The target was a rhodanese domain-containing protein from Pseudomonadota, possibly a single domain of the full protein. Its binding site spanned helix, strand and loop surfaces, and the binder was a 118-residue nanobody (VHH). All structures and effects described here were computed, and none rests on a binding measurement.

Target sequence: MSCFHRLHVELMGKSNPQVCGVSRLTAEPISIGARQAWSLMQAETSAKLIDTRSTVEYVMIGHPQGAVHIPWQDDPDWACNPRFTEDIQSLIADDEDKTDGGHSPPILLICRCGERSLEAGKRLMADGLENVYNVESGFEGPLDDKRQRSSVSGWRFDGLPWQQF

Starting nanobody sequence: QVQLQESGGGLVQAGGSLRLSCAASGTTVSTNAMGWYRQAPGKEREFVATILRGGSTYYADSVKGRFTISRDNAKNTVYLQMNSLKPEDTAVYYCAVLVEGPRREMYWGQGTQVTVSS

In silico complex, binder last:
């Protein structure tokens, strides 16, 4: 399923296209490649890789190894997750015993091809979170000219560890 | 403790039907994503079907039109109706639940063998 198809479905479902209340004028998360994201996770045990994709994508397509699933948009209404920031803050708080400095851990957001996770990252920054990254090209990456994914860029294209569950 | 108990597997001829059942305890099938996966000998476990808490269903391409996932909330049970079975459907079938929470956890049943003879 392409990023274009996903966006079209959301518009047809009368979801807000601008859309989850995050404008293009909001500060953006730091852009990071999939290999760089993996390296950061190995170097920083406090780093959190967040899979922002829908539940069906997480269970059916598979997901990055070590990712925590907190969807940005999901079945049945595909509305933006109103608890997104709260759920991430809870994840960080649950792990605070492992974080010595009280320092904001790196928060790495990943979706299919980078569009949903960019929007989600803008929401986090608007809510005051810091150290937020968006994984470029996402898990599956963009469609190529043959309408296939994982042939140009992304977590799977880079050969990084991933699992069905 | 979350526990999933599969039943309904067995030997069936090609073209036949089976219905698998997965009784859950320690969790509620209506509030979580439930699914079926299968693993054939020498192959990796693969996705078969899921029913999400809102009732939406999704299927692997290889089973679309032949398999139907459903649930009975009163019995806390998920089903997989398998019709028009093929020898390629021979596998151990596993029920799974993805339990809601900040860190979602997947729990598995022990599996039930389905063997489709040609």
């Amino acid at each position: 399923m392409s990023c274009f198809h996903r966006l079209h479905v959301e518009l047809m479902g009368k979801s807000n296209p601008q859309v989850c209340g995050v404008s293009r004028l909001t500060a953006e998360p730091i852009s990071i490649g999939a290999r760089q994201a993996w390296s950061l996770m190995q170097a920083e045990t406090s780093a959190k890789l967040i899979d922002t994709r829908s539940t069906v994508e997480y269970v059916m397509i598979g997901h990055p190894q070590g990712a925590v699933h907190i969807p940005w948009q999901d079945d049945p209404d595909w509305a933006c997750n109103p608890r997104f920031t709260e759920d991430i803050q809870s994840l960080i708080a649950d792990d605070e015993d492992k974080t010595d400095g009280g320092h904001s851990p790196p928060i790495l957001l990943i979706c299919r091809c980078g569009e949903r996770s960019l929007e989600a990252g803008k929401r986090l920054m608007a809510d005051g979170l810091e150290n937020v990254y968006n994984v470029e090209s996402g898990f599956e990456g963009p469609l190529d000219d043959k309408r296939q994914r994982s042939s140009v860029s992304g977590w799977r294209f880079d050969g990084l560890p991933w699992q069905q569950f | 403790q979350v526990q999933l108990q599969e039943s309904g597997g067995g030997l069936v001829q090609a073209g036949g039907s089976l219905r698998l059942s997965c009784a859950a305890s320690g969790t509620t099938v209506s509030t979580n994503a439930m699914g079926w996966y299968r693993q054939a000998p020498g192959k990796e476990r693969e996705f078969v079907a899921t029913i999400l808490r809102g009732g939406s269903t999704y299927y692997a391409d290889s089973v679309k039109g032949r398999f139907t996932i459903s649930r009975d909330n009163a019995k806390n049970t998920v089903y997989l109706q398998m019709n028009s079975l093929k020898p390629e459907d021979t596998a151990v079938y596993y029920c799974a639940v993805l339990v809601e929470g900040p860190r979602r956890e997947m729990y598995w049943g022990q599996g039930t063998q389905v063997t489709v003879s040609s």

Residues were numbered sequentially along each chain, without an antibody numbering scheme. In the starting model, the nanobody's CDR2 and framework covered a target helix bearing Thr55, Val56, Val59 and Met60. CDR2 also reached target Asp75, CDR3 reached target Tyr58 and His69, and framework and CDR3 residues surrounded target Phe165. Each variant carried one nanobody replacement and was compared with the reference, the best design up to that point.

Applied to the starting design, Arg104Met in CDR3 was predicted to disfavor binding strongly. The arginine had hydrogen-bonded to target Thr55 and His69 and lain against the histidine. Methionine kept a long side chain but lacked the charged, hydrogen-bonding tip, a plausible reason why the variant could not be placed reliably on the target.

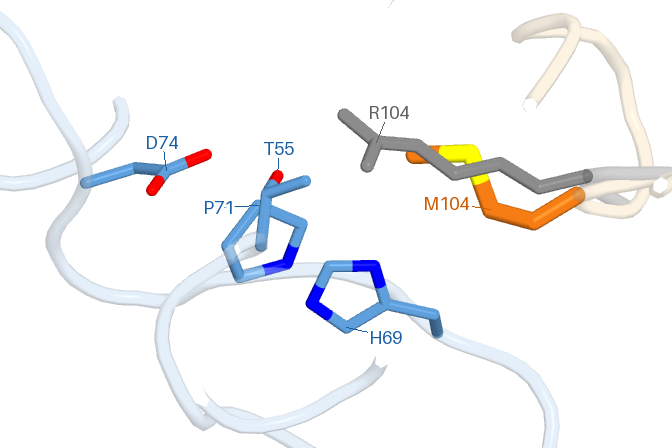
Arg104Met overlaid on the reference pose near target Thr55 and His69, with the old side chain gray, the new one orange and target residues blue. Dashes in these pictures mark polar contacts in a single prediction; only those that persist from model to model count as bonds in the text.

The Tyr58Lys variant, altered in CDR2, was computed to be a far worse binder than the reference. Nanobody Tyr58 had rested against target Val56, whereas the lysine variant had no dependable binding geometry. A flexible, charged chain was presumably a poor substitute for a ring beside this nonpolar residue.

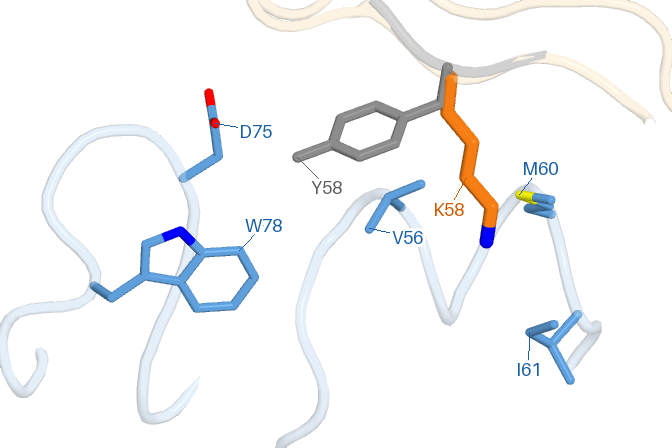
Tyr58Lys overlaid on the reference pose near target Val56, Met60 and Trp78.

Pro102Met was examined in CDR3, and predicted binding was diminished by it. The proline had only grazed target Val68, His69 and Ile70, yet the variant's pose was uncertain. So little contact did not explain the decline, although losing proline's rigidity may have loosened the loop.

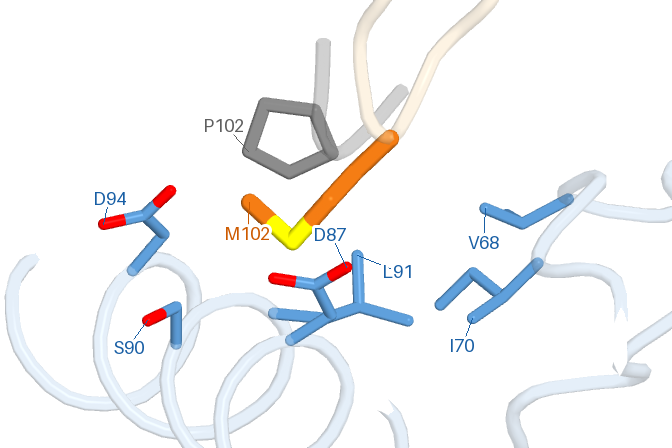
Pro102Met near target Val68, Ile70 and Leu91.

The Arg104Glu variant was expected to bind much less strongly, and it could not be positioned with confidence. Glutamate reversed the charge and shortened the side chain that had linked target Thr55 and His69. Together with the methionine result, this suggested that neither length nor polarity alone could stand in for arginine.

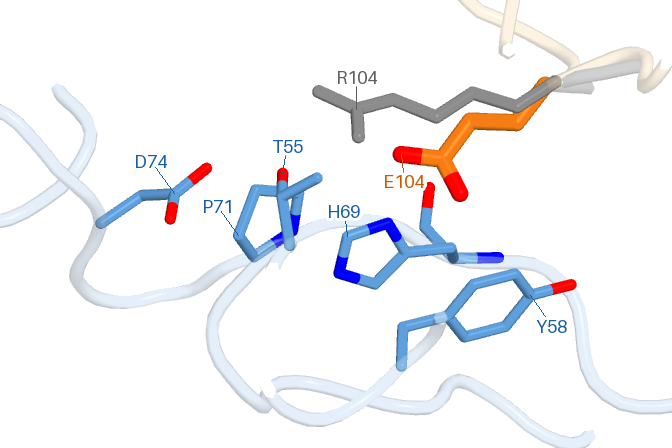
Arg104Glu overlaid on the reference pose near target Thr55, His69 and Asp74.

Gly54Ser in CDR2 was predicted to be beneficial for binding and was carried into the reference. Glycine had made no consistent contact with the target. Serine hydrogen-bonded to target Asp75 and sat against Pro76, its small hydroxyl apparently well suited to a loop carboxylate that nanobody Ser56 already engaged.

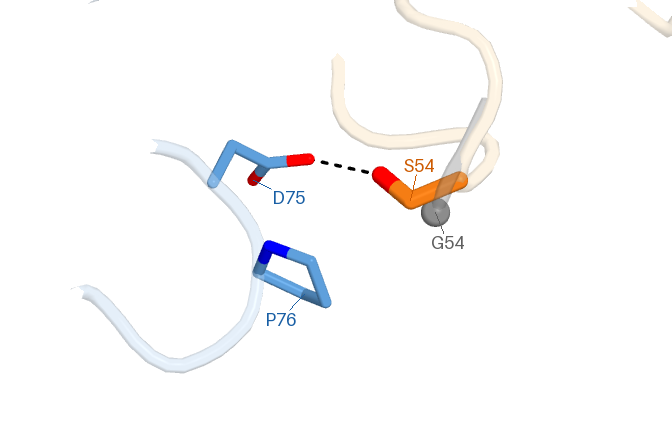
Gly54Ser beside target Asp75 and Pro76.

Applied to this new reference, Ser54Asp strongly disfavored binding in the model, and no reliable pose emerged. It replaced the hydroxyl that bonded to target Asp75 with a second carboxylate. Because even glycine had supported a complex, charge repulsion seemed a likelier cause than the missing hydrogen bond alone.

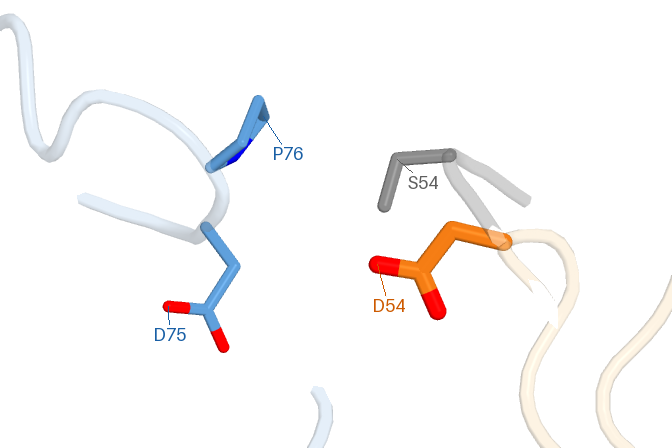
Ser54Asp beside target Asp75 and Pro76.

The Tyr59Thr variant, altered in CDR2, was predicted to be about as good a binder as the reference and was not retained. The tyrosine had merely brushed target Met60, and threonine made no persistent contact, consistent with a peripheral position. Nanobody Tyr37 and Met106 also lost contact with target Phe165, at no evident cost.

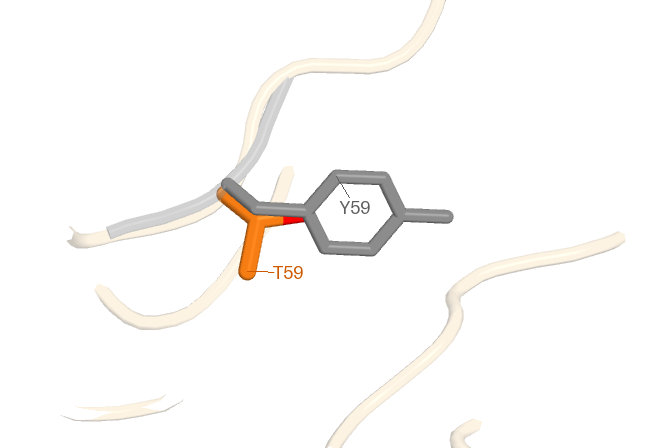
Tyr59Thr, with no target residue near enough to be drawn.

Leu98Tyr was examined in CDR3, and modelled binding was greatly diminished by it. The leucine had fitted against target Tyr58 and Val59, while the variant had no well-defined placement. A longer, rigid ring with a polar end may have been too much for the space beside the helix.

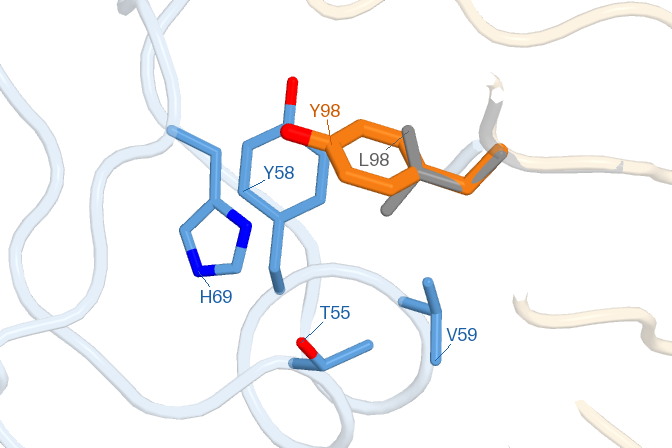
Leu98Tyr overlaid on the reference pose near target Tyr58 and Val59.

The Thr50Trp variant, altered in CDR2, was expected to bind less strongly. Like threonine, tryptophan touched target Val59, and nanobody Tyr58 gained contact with target Met60. However, nanobody Tyr37 lost its hydrogen bond to the Val59 backbone, and nanobody Arg45 and Trp108 parted from target Phe165. The bulky indole may have shifted the framework away from the target.

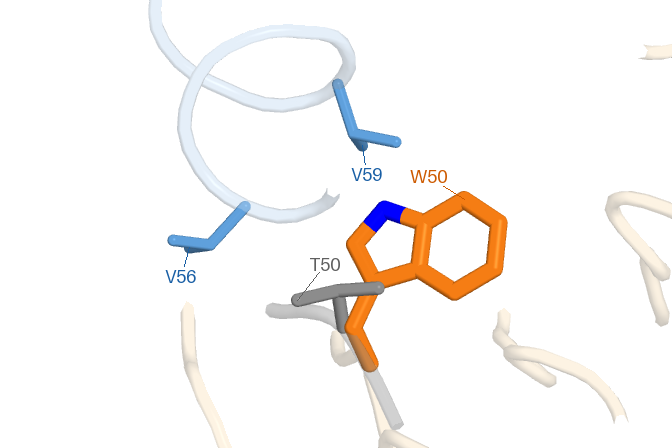
Thr50Trp beside target Val56 and Val59.

Thr50Leu was predicted to be beneficial for binding and was incorporated into the reference. Leucine kept the contact with target Val59, probably matching that nonpolar surface better than threonine without the bulk of tryptophan. The hydrogen bond from nanobody Tyr37 and the contact from Arg45 were lost here too, so those losses alone could not explain the tryptophan result.

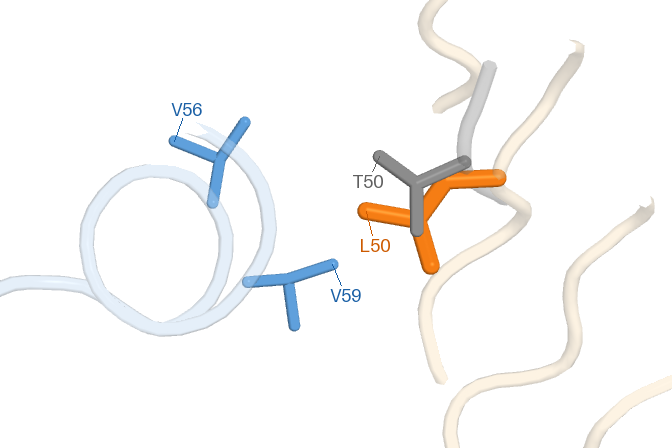
Thr50Leu beside target Val56 and Val59.

Applied next, Pro102Val was computed to be roughly binding-neutral, and proline was kept. In the current reference, the proline formed a backbone-to-backbone hydrogen bond with target His69 and lay against Ile70. Valine exchanged these for a contact with target Leu91, apparently an even trade, which indicated that proline itself was not essential.

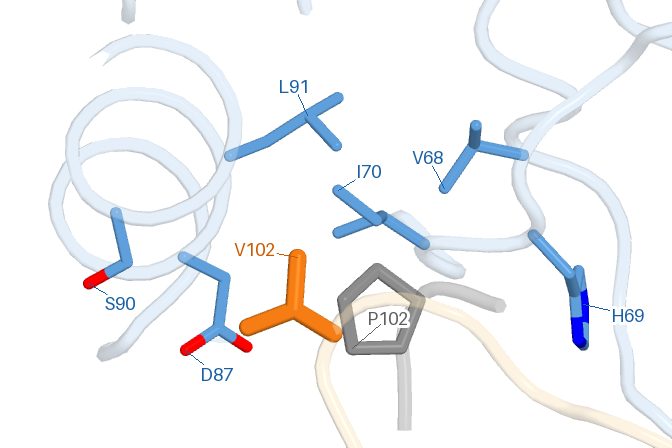
Pro102Val near target His69, Ile70 and Leu91.

The Arg104Glu variant, remade on the updated reference, was predicted to be a far worse binder. This time a pose was obtained, in which glutamate still touched and hydrogen-bonded to target His69. It lacked arginine's bond to target Thr55 and contact with target Tyr58, suggesting that holding the histidine was insufficient without arginine's reach or positive charge.

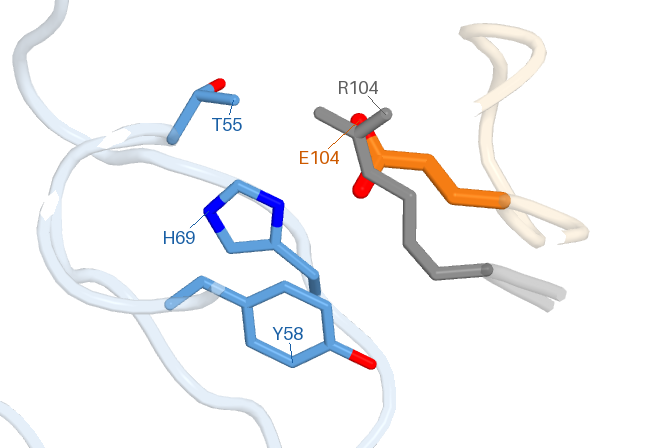
Arg104Glu near target Thr55, Tyr58 and His69.

Gly101Leu was examined in CDR3, and predicted binding was diminished by it. Glycine had lightly touched target His69, and leucine found no steady partner. Nanobody Leu50 gained contact with target Met60, but nanobody Ser56 lost its bond to target Asp75. These distant changes hinted that the loop needed glycine's backbone freedom to seat the binder well.

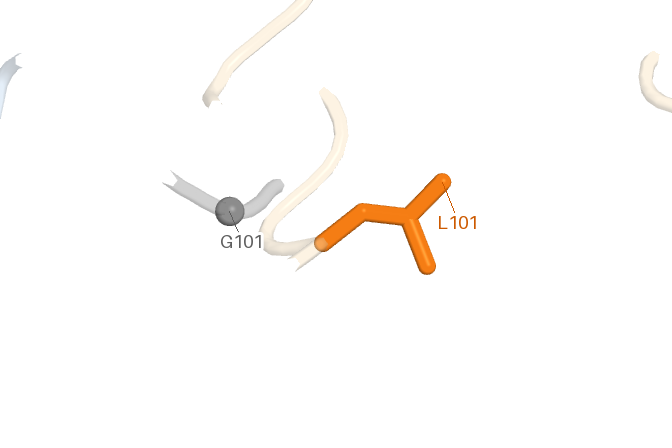
Gly101Leu, with no target residue near enough to be drawn.

The Pro102Trp variant was expected to bind more strongly and became the reference. Tryptophan preserved the backbone bond to target His69 and the contact with Ile70, extended to Val68, Ser90 and Leu91, and hydrogen-bonded to Asp94. Nanobody Arg103 gained a bond to the backbone of target Gly66, while Arg104 lost its bond to target Thr55. The broad, rigid indole with its NH donor seemed to bridge strand and helix in a way that methionine and valine could not.

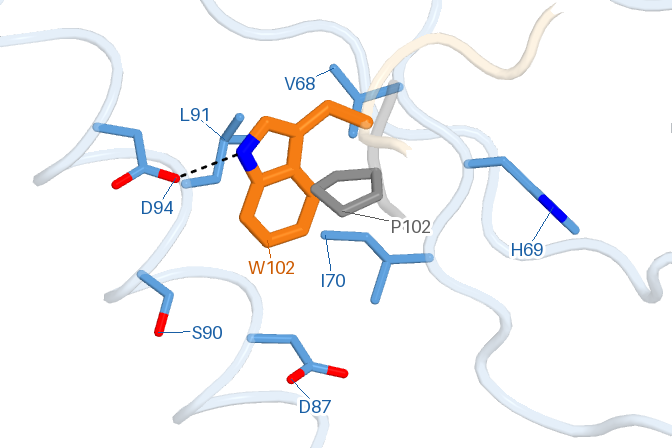
Pro102Trp among target Val68, His69, Ile70, Ser90, Leu91 and Asp94.

Leu50Met was predicted to be about neutral for binding, and leucine stayed. In this reference, leucine touched target Val56 as well as Val59; methionine kept both and added Met60. The extra contact brought no clear gain, suggesting that either medium-sized nonpolar side chain served this surface.

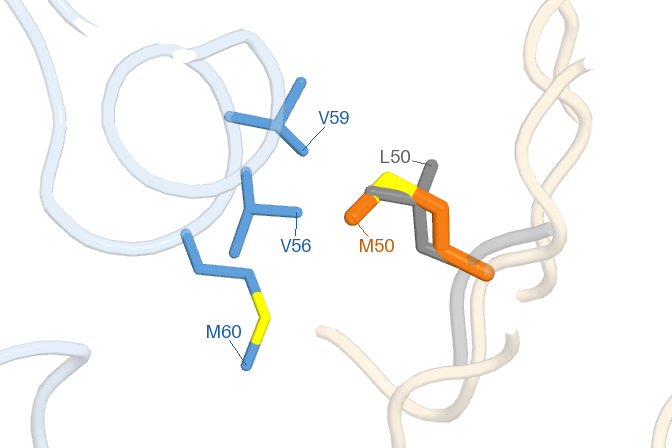
Leu50Met beside target Val56, Val59 and Met60.

Applied to the reference, Arg103Gly in CDR3 was computed to disfavor binding strongly. Arginine had bonded to the backbone of target Gly66 and lain along Val68, which glycine scarcely reached. Nanobody Trp102 also lost its backbone bond to target His69, although Arg104 regained target Thr55. Arg103 thus appeared both to grip the target and to steady its neighbor.

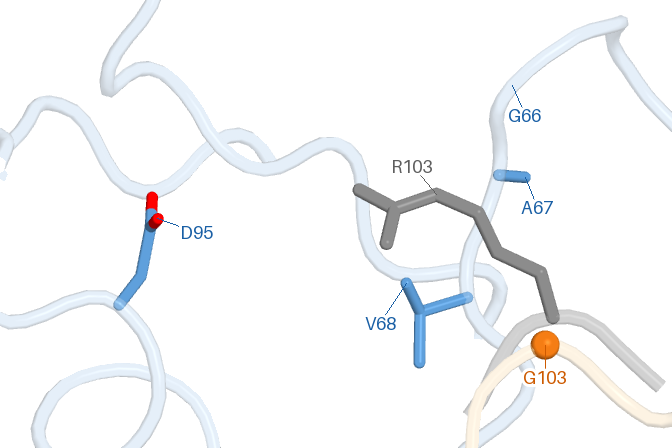
Arg103Gly near target Gly66, Ala67 and Val68.

The nanobody Tyr58His variant was modelled as about as good a binder as the reference and was not adopted. Histidine maintained the contact with target Val56 and added Met60. Set beside the lysine result, this suggested that a flat ring mattered more than the tyrosine hydroxyl.

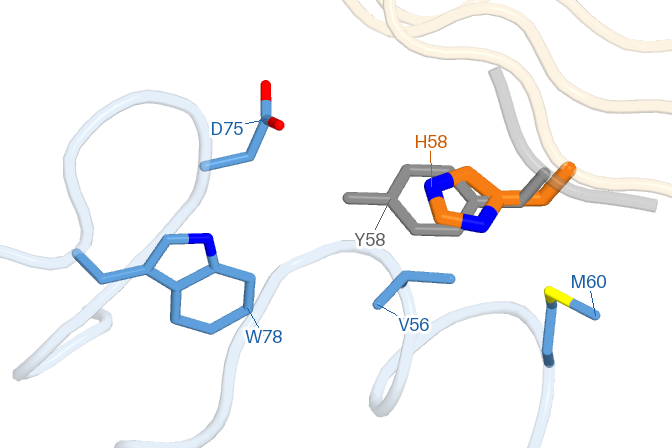
Tyr58His near target Val56, Met60 and Trp78.

Trp102Gly was examined, and predicted binding was greatly diminished by it. The indole's extensive packing and the bonds to target His69 and Asp94 gave way to glancing contacts with Val68, His69, Ile70 and Asp87. Nanobody Arg103 and Ser56 also lost their bonds to target Gly66 and Asp75. Gains by nanobody Leu50, Ser54 and Arg104 did not compensate, supporting a role for tryptophan as an anchor.

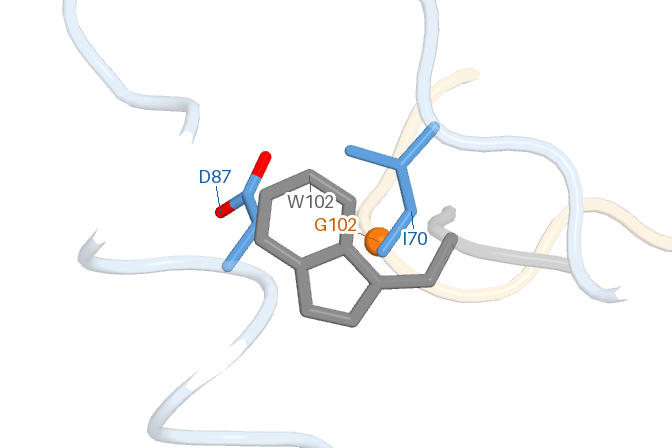
Trp102Gly near target Ile70 and Asp87, with the old binder overlaid on the new pose.

The best design overall combined Thr50Leu, Gly54Ser and Pro102Trp. It was predicted to bind far better than the starting nanobody, and its interface was modelled with confidence.

Final nanobody sequence: QVQLQESGGGLVQAGGSLRLSCAASGTTVSTNAMGWYRQAPGKEREFVALILRSGSTYYADSVKGRFTISRDNAKNTVYLQMNSLKPEDTAVYYCAVLVEGWRREMYWGQGTQVTVSS

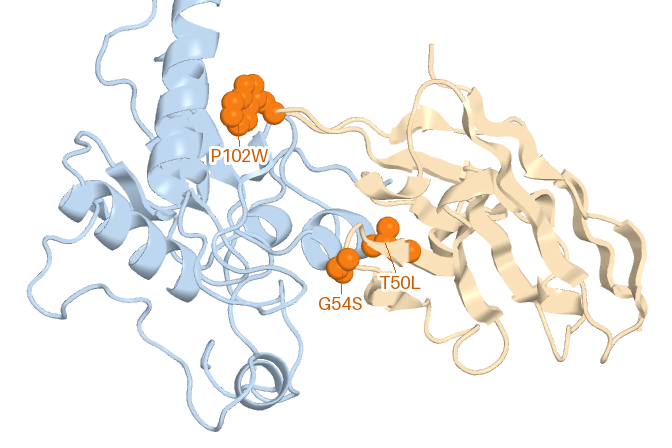
The final complex, with the target pale blue, the nanobody pale orange and side chains that differ from the start as orange spheres.

Taken together, the predictions favored a CDR3 with tryptophan at 102, spanning target Val68, Ile70 and Leu91 and bonding to Asp94, followed by arginines at 103 and 104 for the target's Gly66 backbone and His69. Against target Val56 and Val59, they favored a medium-sized nonpolar residue at nanobody position 50 and an aromatic ring at 58. At target Asp75, they favored small hydroxyl donors at nanobody positions 54 and 56. Nanobody Tyr37, Leu98, Met106 and Trp108 completed the interface around target Phe165, although individual contacts there appeared dispensable.

The predictions argued against acidic residues at nanobody positions 54 and 104, lysine at 58, methionine at 102 or 104, and glycine at 102 or 103. They also disfavored tryptophan at 50, tyrosine at 98 and leucine at 101. Added size was favored where the side chain matched the target in both shape and chemistry, and an extra contact alone did not guarantee better predicted binding.